# Tracing substitutions in an acylphosphatase minibinder

Target, a bacterial acylphosphatase: MSNSFEDVEVKLERARLTLRILGQVQGVGFRFFIRKAVAGLPIDGWVRNEDDGTVSIVAEGPVEELNKLLEAVSEGPDEAEVDDVEVSWTSAFGDFEGFRVKLW

Starting minibinder: QRRERRRRRIARALFRQLERMLKNPHKYSDDELAAIIASMRNLARDDPELARRATPVIARFLARNPGAGAEFHLRQ

Modelled complex:
């Protein structure tokens, strides 16, 4: 990873995906479903239940891998009913160590 | 099937959210625009109606936004 050109390309391929998931999405194993979906992928960030009944995700990694996460979220676990997903793509900051289920 | 119809509805709603972001491209960096476009193409991969819509929308956008076009090409 010392080649500056290769380092730049890898950094430019990373992004931040921010998701807000609406529906019957709390109390149905959603956060653990997401942790399992990103296991073994080069995705950092977190998932959290919000007080308003939504689930929030902030994830950083290669765009291709983040798109796999977006597909998983759109479906959800069997017990969930996803009504809507709000999406935002931004630059990655790299402040995360691994992927965590946040309590708050 | 109910789950597939729901999945398709959500994918199409996501596509429209991303399309709206492209209407204000000055709010985003070239990297962010490239990621938005990549996500739109990914959503369209298994949806023929989205694929027909995505092709001209993305092509027109990239032609009008050469910086994002250059970034998108590098990610190919």

All structures and effects on binding were computed, and none has been tested by experiment.

## Round 1: Asp31Glu/Glu32Asp

Asp31Glu/Glu32Asp was predicted to make the minibinder bind far worse than the starting design, and no reliable pose emerged. On binder helix 2, Asp31 had made no steady contact, but Glu32 had packed against target Thr90 and hydrogen-bonded to target Ser91, including its backbone. The shorter aspartate may not have reached.

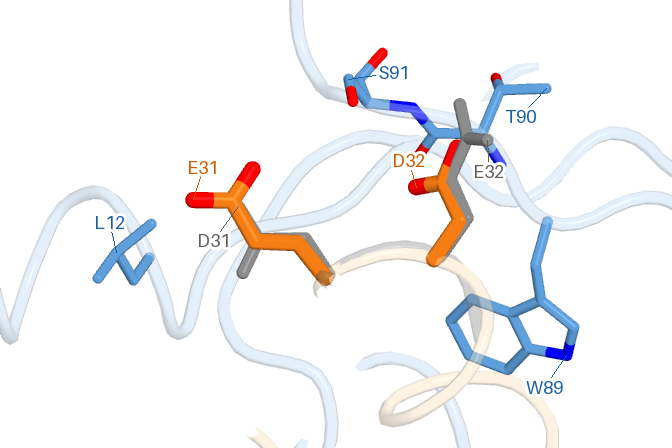
Asp31Glu/Glu32Asp laid onto the earlier pose near target Thr90 and Ser91, with old side chains gray, new ones orange and target residues blue. Dashes in these pictures mark polar contacts in a single prediction; the text counts only contacts that most of the models share.

## Round 2: Arg3Gln/Ile10Ala

With Arg3Gln/Ile10Ala, predicted binding worsened sharply, leaving the pose uncertain. On binder helix 1, Arg3 had formed a salt bridge with target Glu75 and a hydrogen bond to the Gly76 backbone, while Ile10 had rested on target Ser74, Val82 and Val85. Losing charge or packing surface could each have been responsible.

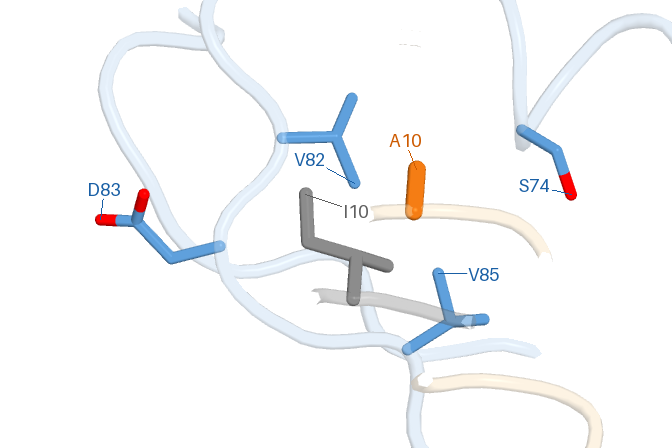
Ile10Ala near target Ser74, Val82 and Val85.

## Round 3: Ala38Ser/Arg75Ala

Ala38Ser/Arg75Ala raised predicted affinity and gave the new working design. Binder Ala38 had only grazed target Val63 and Asn67; serine added a small hydroxyl that hydrogen-bonded to Asn67. In a binder loop, Arg75 had lain against target Glu13, whereas alanine met Leu12. Binder Ala35 also gained packing with target Val63. Neither substitution could be credited alone.

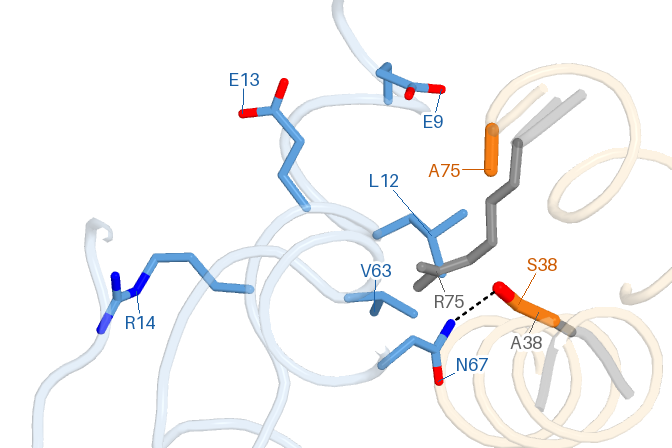
Ala38Ser/Arg75Ala with target Leu12, Glu13, Val63 and Asn67.

## Round 4: Met21Asn/Ile36Tyr

The expected effect of Met21Asn/Ile36Tyr on affinity was beneficial, and both substitutions joined the working design. Binder Met21 had packed on target Val87; asparagine hydrogen-bonded to its backbone instead. Binder Ile36 had touched target Trp89, while tyrosine covered Ser88 too and bonded to the Trp89 backbone. Both plausibly satisfied exposed polar groups along this strand.

The pose also shifted. Binder Arg3 traded several backbone hydrogen bonds for a salt bridge with target Asp78, and binder Arg6 gained bonds to the backbone of target Glu75 and Pro77.

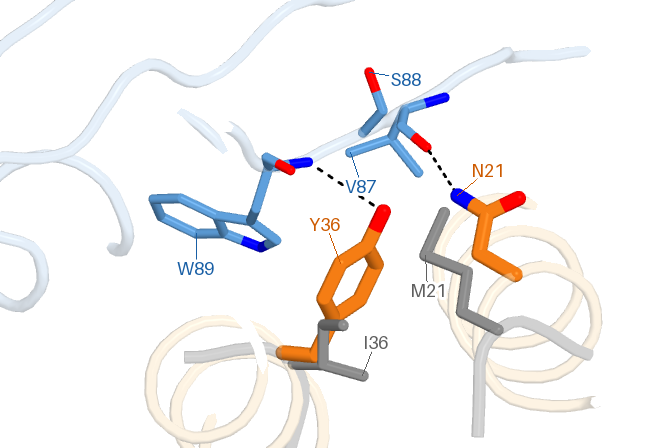
Met21Asn/Ile36Tyr beside target Val87, Ser88 and Trp89.

## Round 5: Asp30Pro/Asn42Phe

Asp30Pro/Asn42Phe reduced modeled target engagement relative to the working design and was dropped. Binder position 30 made no steady contact either way. Binder Asn42 had packed on target Asn67 and hydrogen-bonded to Glu71; phenylalanine touched both but could not make that bond. This loss may have mattered, although proline could also have disturbed helix 2.

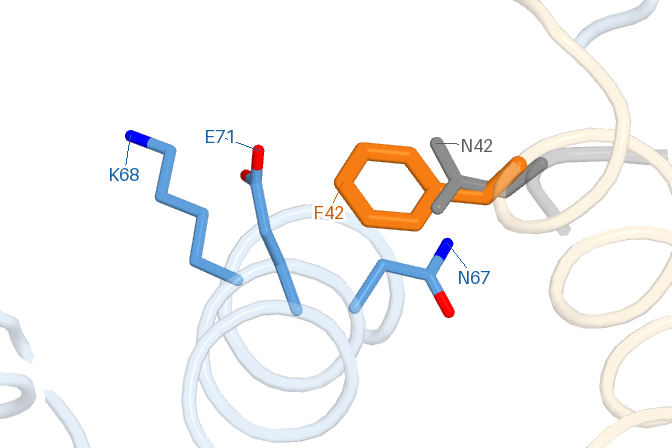
Asn42Phe near target Asn67 and Glu71.

## Round 6: Ile10Asn/Leu14Ile

Ile10Asn/Leu14Ile was a probable wash for binding and was not kept. Binder Asn10 retained packing on target Ser74 and Val82 and added a hydrogen bond to the Ser74 backbone. Binder Ile14 still met target Leu70 and Val85 but exchanged Val87 for Ser74. In the shifted pose, gains and losses apparently balanced.

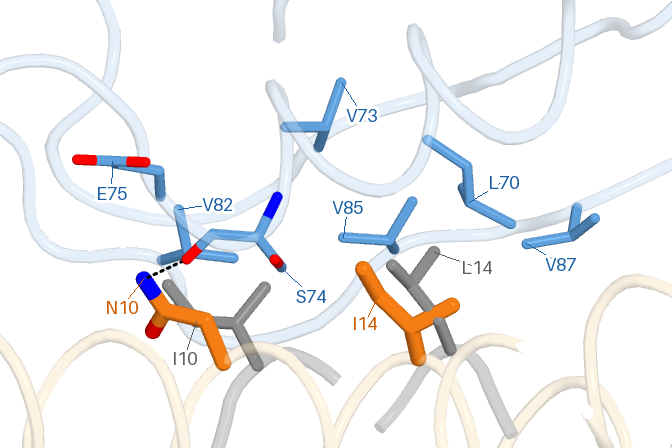
Ile10Asn/Leu14Ile among target Leu70, Ser74, Val82, Val85 and Val87.

## Round 7: Glu32Lys/Arg41Asn

Glu32Lys/Arg41Asn made the minibinder bind much worse in the prediction, with no dependable pose. Lysine replaced the binder carboxylate beside target Ser91 with a hydrogen-bond donor of opposite charge, a plausible mismatch. Binder Arg41 had merely brushed target Glu9, so its contacts explained little.

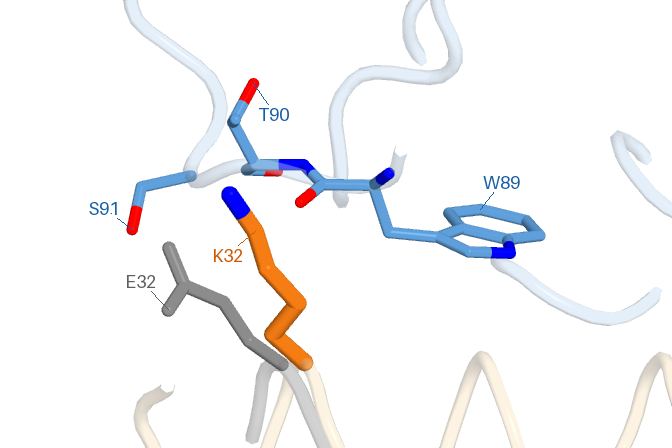
Glu32Lys laid onto the earlier pose near target Thr90 and Ser91.

## Round 8: Leu14Glu/Asn21Asp

Modeled binding deteriorated greatly with Leu14Glu/Asn21Asp, and the pose was unresolved. Binder Leu14 had occupied the nonpolar patch of target Leu70, Val85 and Val87, where burying a charge would be costly. Aspartate also lacked the side-chain donor that binder Asn21 could offer the target Val87 backbone.

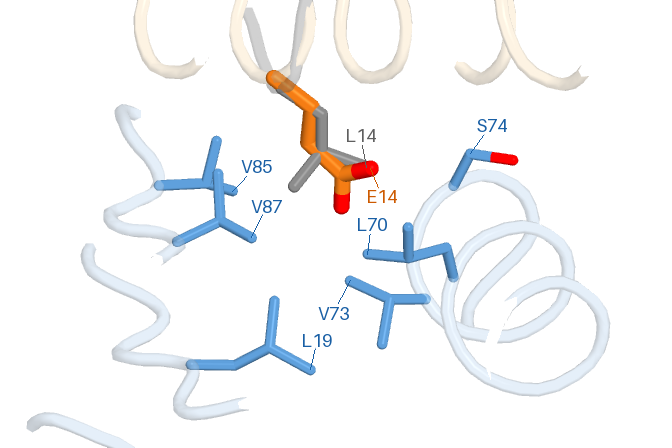
Leu14Glu laid onto the earlier pose among target Leu70, Val85 and Val87.

## Round 9: Leu14Trp/Gln17Phe

Leu14Trp/Gln17Phe lowered expected affinity steeply and yielded no trustworthy pose. Binder Leu14 and Gln17, a helical turn apart, had both touched target Val87, with Gln17 also against Glu86. Two rigid rings may have crowded the helix off this strand.

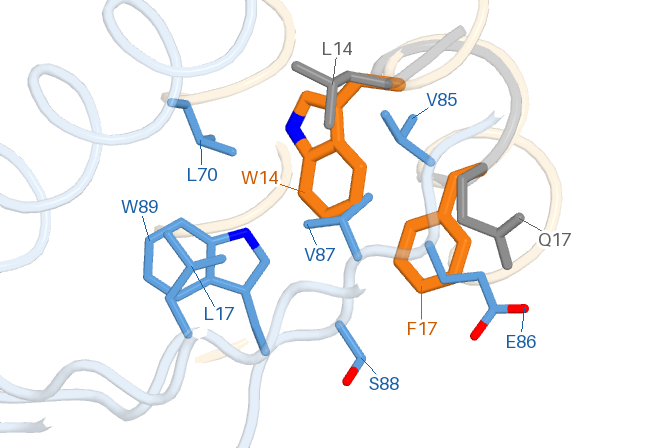
Leu14Trp/Gln17Phe laid onto the earlier pose near target Leu70, Val85, Glu86 and Val87.

## Round 10: Arg7Leu/Ser39Tyr

The computed effect of Arg7Leu/Ser39Tyr was strongly detrimental, and the binder could not be placed reliably. Leucine removed the positive charge of binder Arg7, which had lain along target Ser74 and Glu75. Binder Ser39 had packed against and hydrogen-bonded to target Trp89, perhaps leaving no room for tyrosine.

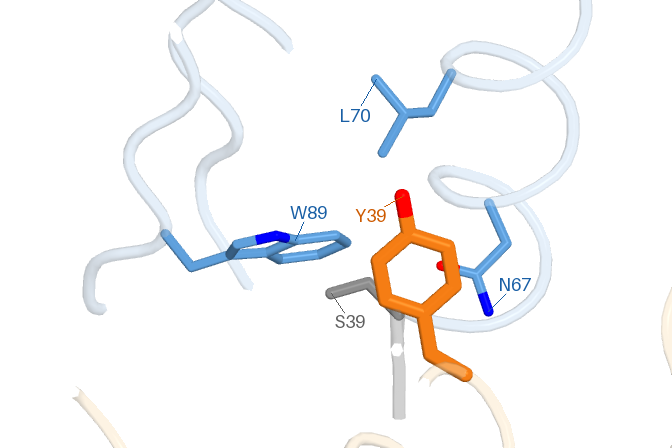
Ser39Tyr near target Asn67, Leu70 and Trp89.

## Round 11: Arg6Phe/Gln17Glu

Under Arg6Phe/Gln17Glu, predicted engagement fell far below that of the working design. Binder Arg6 had hydrogen-bonded to the target backbone from Glu75 through Asp78 and at Ala80. In a shifted pose, phenylalanine instead packed on target Val73, Ser74, Val82 and Val85, probably a poor trade. Binder Glu17 lost contact with target Glu86 and scarcely reached Val87.

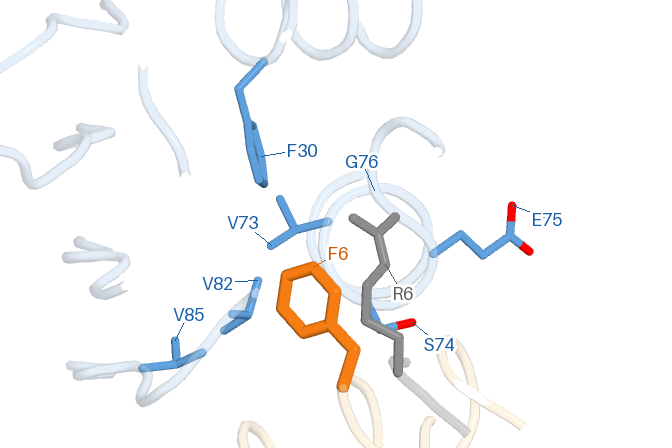
Arg6Phe near target Val73, Ser74, Val82 and Val85, with the old binder laid onto the new pose.

## Round 12: Leu14Glu/Tyr36Phe

Leu14Glu/Tyr36Phe was a probable severe impairment, with no convincing pose. Phenylalanine removed the hydroxyl of binder Tyr36, which had bonded to the target Trp89 backbone. Glutamate again replaced the binder leucine on the nonpolar patch, making it the shared suspect with round 8.

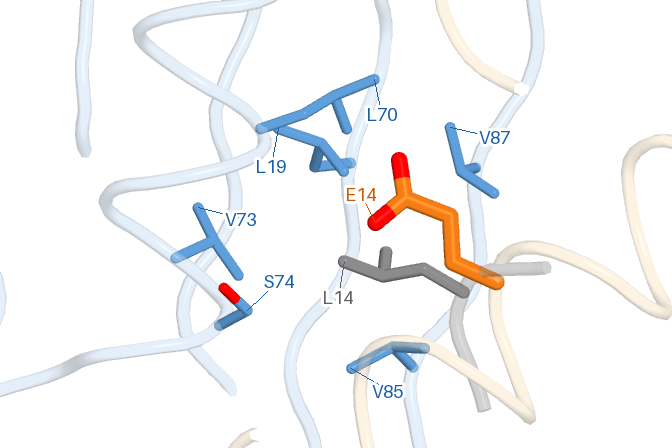
Leu14Glu laid onto the earlier pose near target Leu70, Val85 and Val87.

## Round 13: Ile10Leu/Gln17Glu

Ile10Leu/Gln17Glu was expected to make binding far weaker. Binder position 10 still packed on target Ser74 and Val82, and position 17 on target Glu86 and Val87, so contacts hardly explained it. Repulsion between binder Glu17 and target Glu86 would fit both this result and round 11.

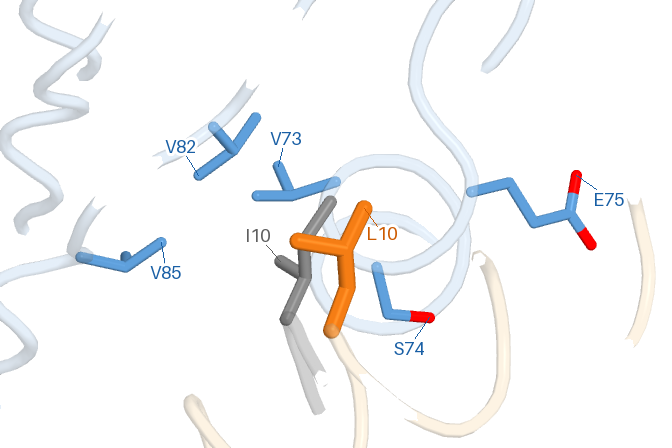
Ile10Leu near target Ser74, Val82 and Val85.

## Round 14: Arg6Phe/Arg41Tyr

For Arg6Phe/Arg41Tyr, computed binding worsened greatly and no firm pose remained. Phenylalanine again could not supply the hydrogen bonds of binder Arg6 to the target loop. Replacing binder Arg41 near target Glu9 removed a further positive charge facing an acidic surface.

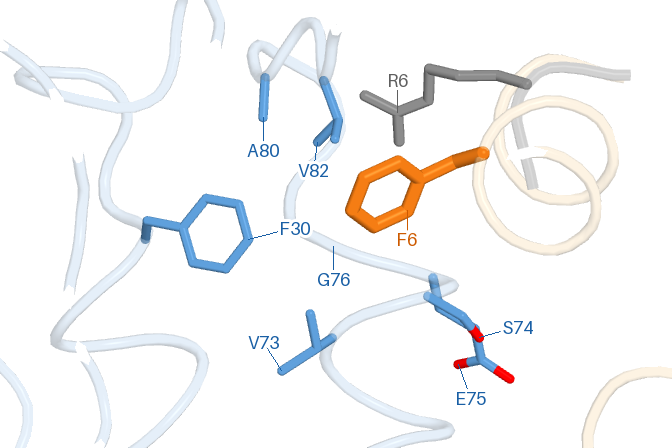
Arg6Phe near target Ser74, Glu75, Gly76 and Ala80.

## Round 15: Arg41Leu/Asn42Asp

Arg41Leu/Asn42Asp cut predicted affinity drastically, leaving the pose in doubt. Aspartate put a negative charge where binder Asn42 had bonded to target Glu71, inviting repulsion. Binder Arg41 may have helped electrostatically despite its faint contact, but it was not changed in isolation.

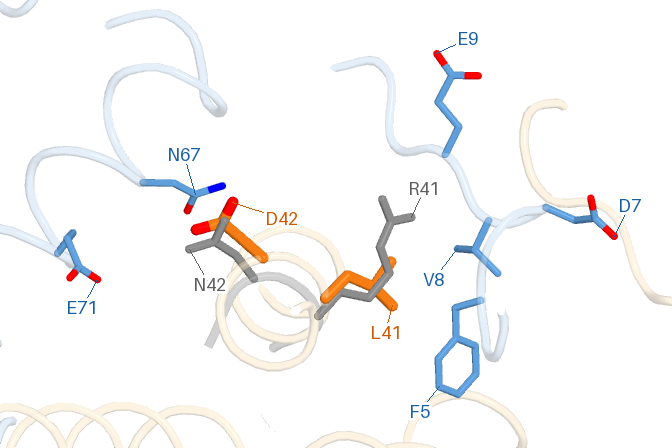
Arg41Leu/Asn42Asp near target Glu9, Asn67 and Glu71.

## Round 16: Ala13Tyr/Leu14Ile

The modeled effect of Ala13Tyr/Leu14Ile was very unfavorable. Binder Ala13 had skimmed target Val85, and tyrosine only skimmed Asp83 and Asp84. Binder Ile14 kept leucine's partners, but binder Arg6 and Arg9 lost bonds to the backbone of target Pro77 and Val82, respectively. Since Ile14 was tolerated in round 6, tyrosine seemed the likelier cause.

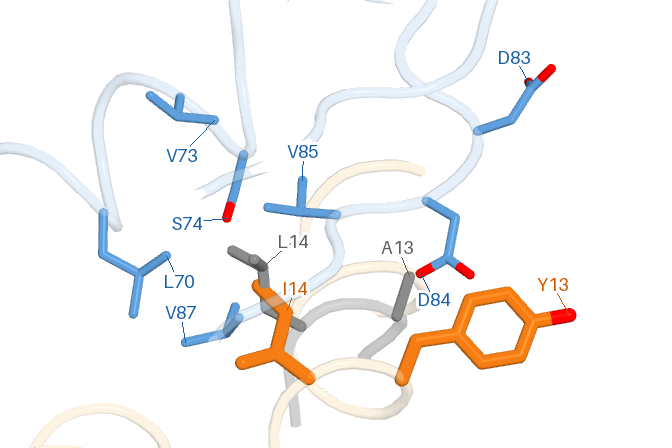
Ala13Tyr/Leu14Ile near target Leu70, Asp83, Asp84, Val85 and Val87.

## Round 17: Arg7Met/Leu18Trp

Arg7Met/Leu18Trp left predicted engagement greatly reduced, without a credible pose. Methionine offered length but no charge where binder Arg7 had met target Glu75. Tryptophan may also have been too bulky where binder Leu18 had rested on target Val87.

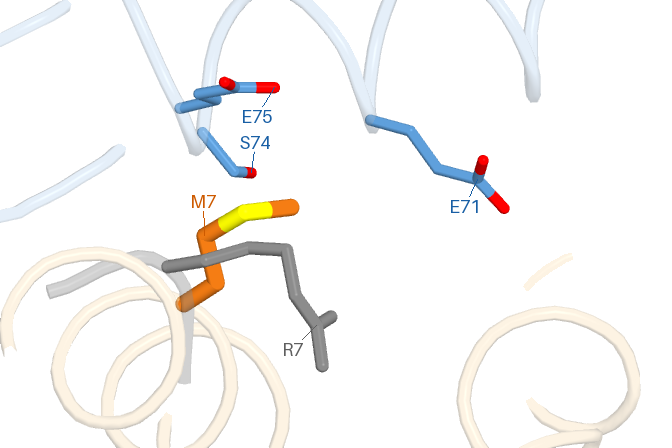
Arg7Met near target Glu71, Ser74 and Glu75.

## Round 18: Arg7Lys/Ile10Thr

Arg7Lys/Ile10Thr probably left binding about level, and the working design stood. Binder Lys7 kept arginine's packing and added a salt bridge to target Glu75, while binder Thr10 still met target Ser74 and Val82. The pose shifted, and binder Leu14 lost target Leu70 and Val87, perhaps offsetting the gain.

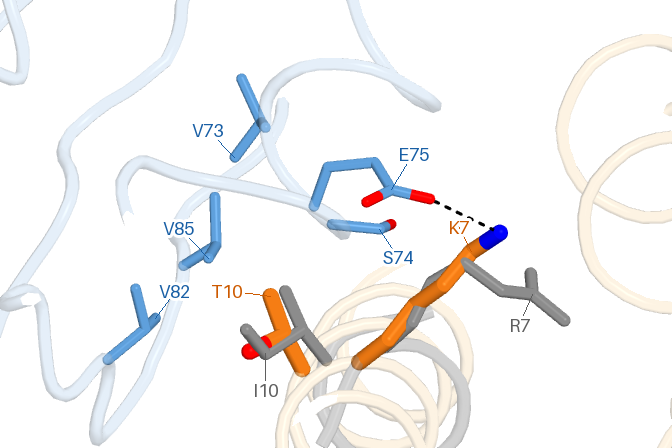
Arg7Lys/Ile10Thr near target Ser74, Glu75 and Val82.

## Round 19: Ala13Trp/Glu32Leu

Ala13Trp/Glu32Leu was predicted to make the minibinder bind far worse, with no well-defined pose. Leucine's side chain could not replace the hydrogen bonding of binder Glu32 to target Ser91, and tryptophan at binder position 13 may have crowded the strand around target Val85.

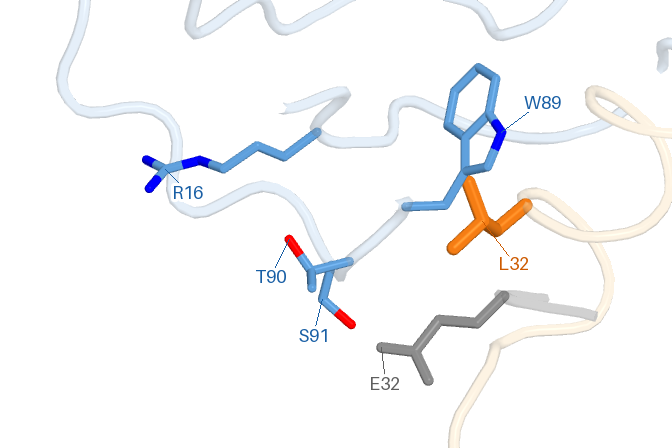
Ala13Trp/Glu32Leu's position 32 substitution laid onto the earlier pose near target Thr90 and Ser91.

## The final design

The best design came from round 4 and carried Met21Asn/Ile36Tyr/Ala38Ser/Arg75Ala. It was predicted to bind far better than the start, with a confidently modeled interface.

Final minibinder: QRRERRRRRIARALFRQLERNLKNPHKYSDDELAAYISSMRNLARDDPELARRATPVIARFLARNPGAGAEFHLAQ

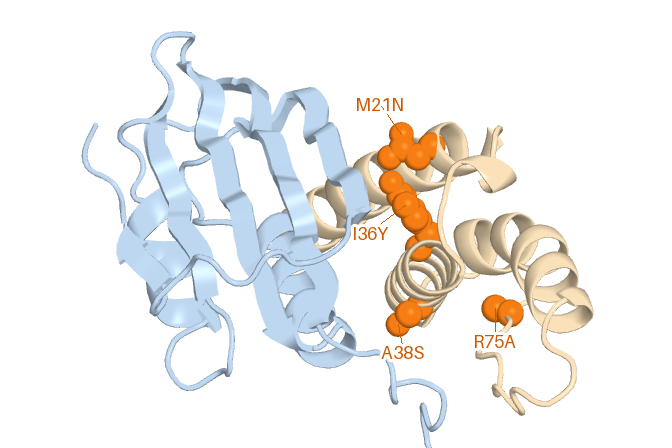
The final complex, with the target pale blue, the binder pale orange and side chains differing from the start as orange spheres.

## What this target wants

Because substitutions came in pairs, these preferences remained inferences. On binder helix 1, the predictions favored Arg3 and Arg6 at the target loop around Asp78, and a positive residue at position 7 beside target Glu75. They favored a medium aliphatic residue at position 14 on target Leu70, Val85 and Val87, with Leu18 alongside. Position 10 tolerated isoleucine, asparagine or threonine, while small Ala13, neutral Gln17 and the donor Asn21 suited the target strand.

On binder helix 2, they favored Glu32 at target Ser91, Tyr36 and Ser39 at target Trp89, Ser38 at target Asn67, and Asn42 and Arg45 at target Glu71.

They disfavored acids at binder positions 14, 17 and 42, aromatic rings at 6, 13, 14, 17, 18, 39 and 42, and replacing Glu32 or Arg41.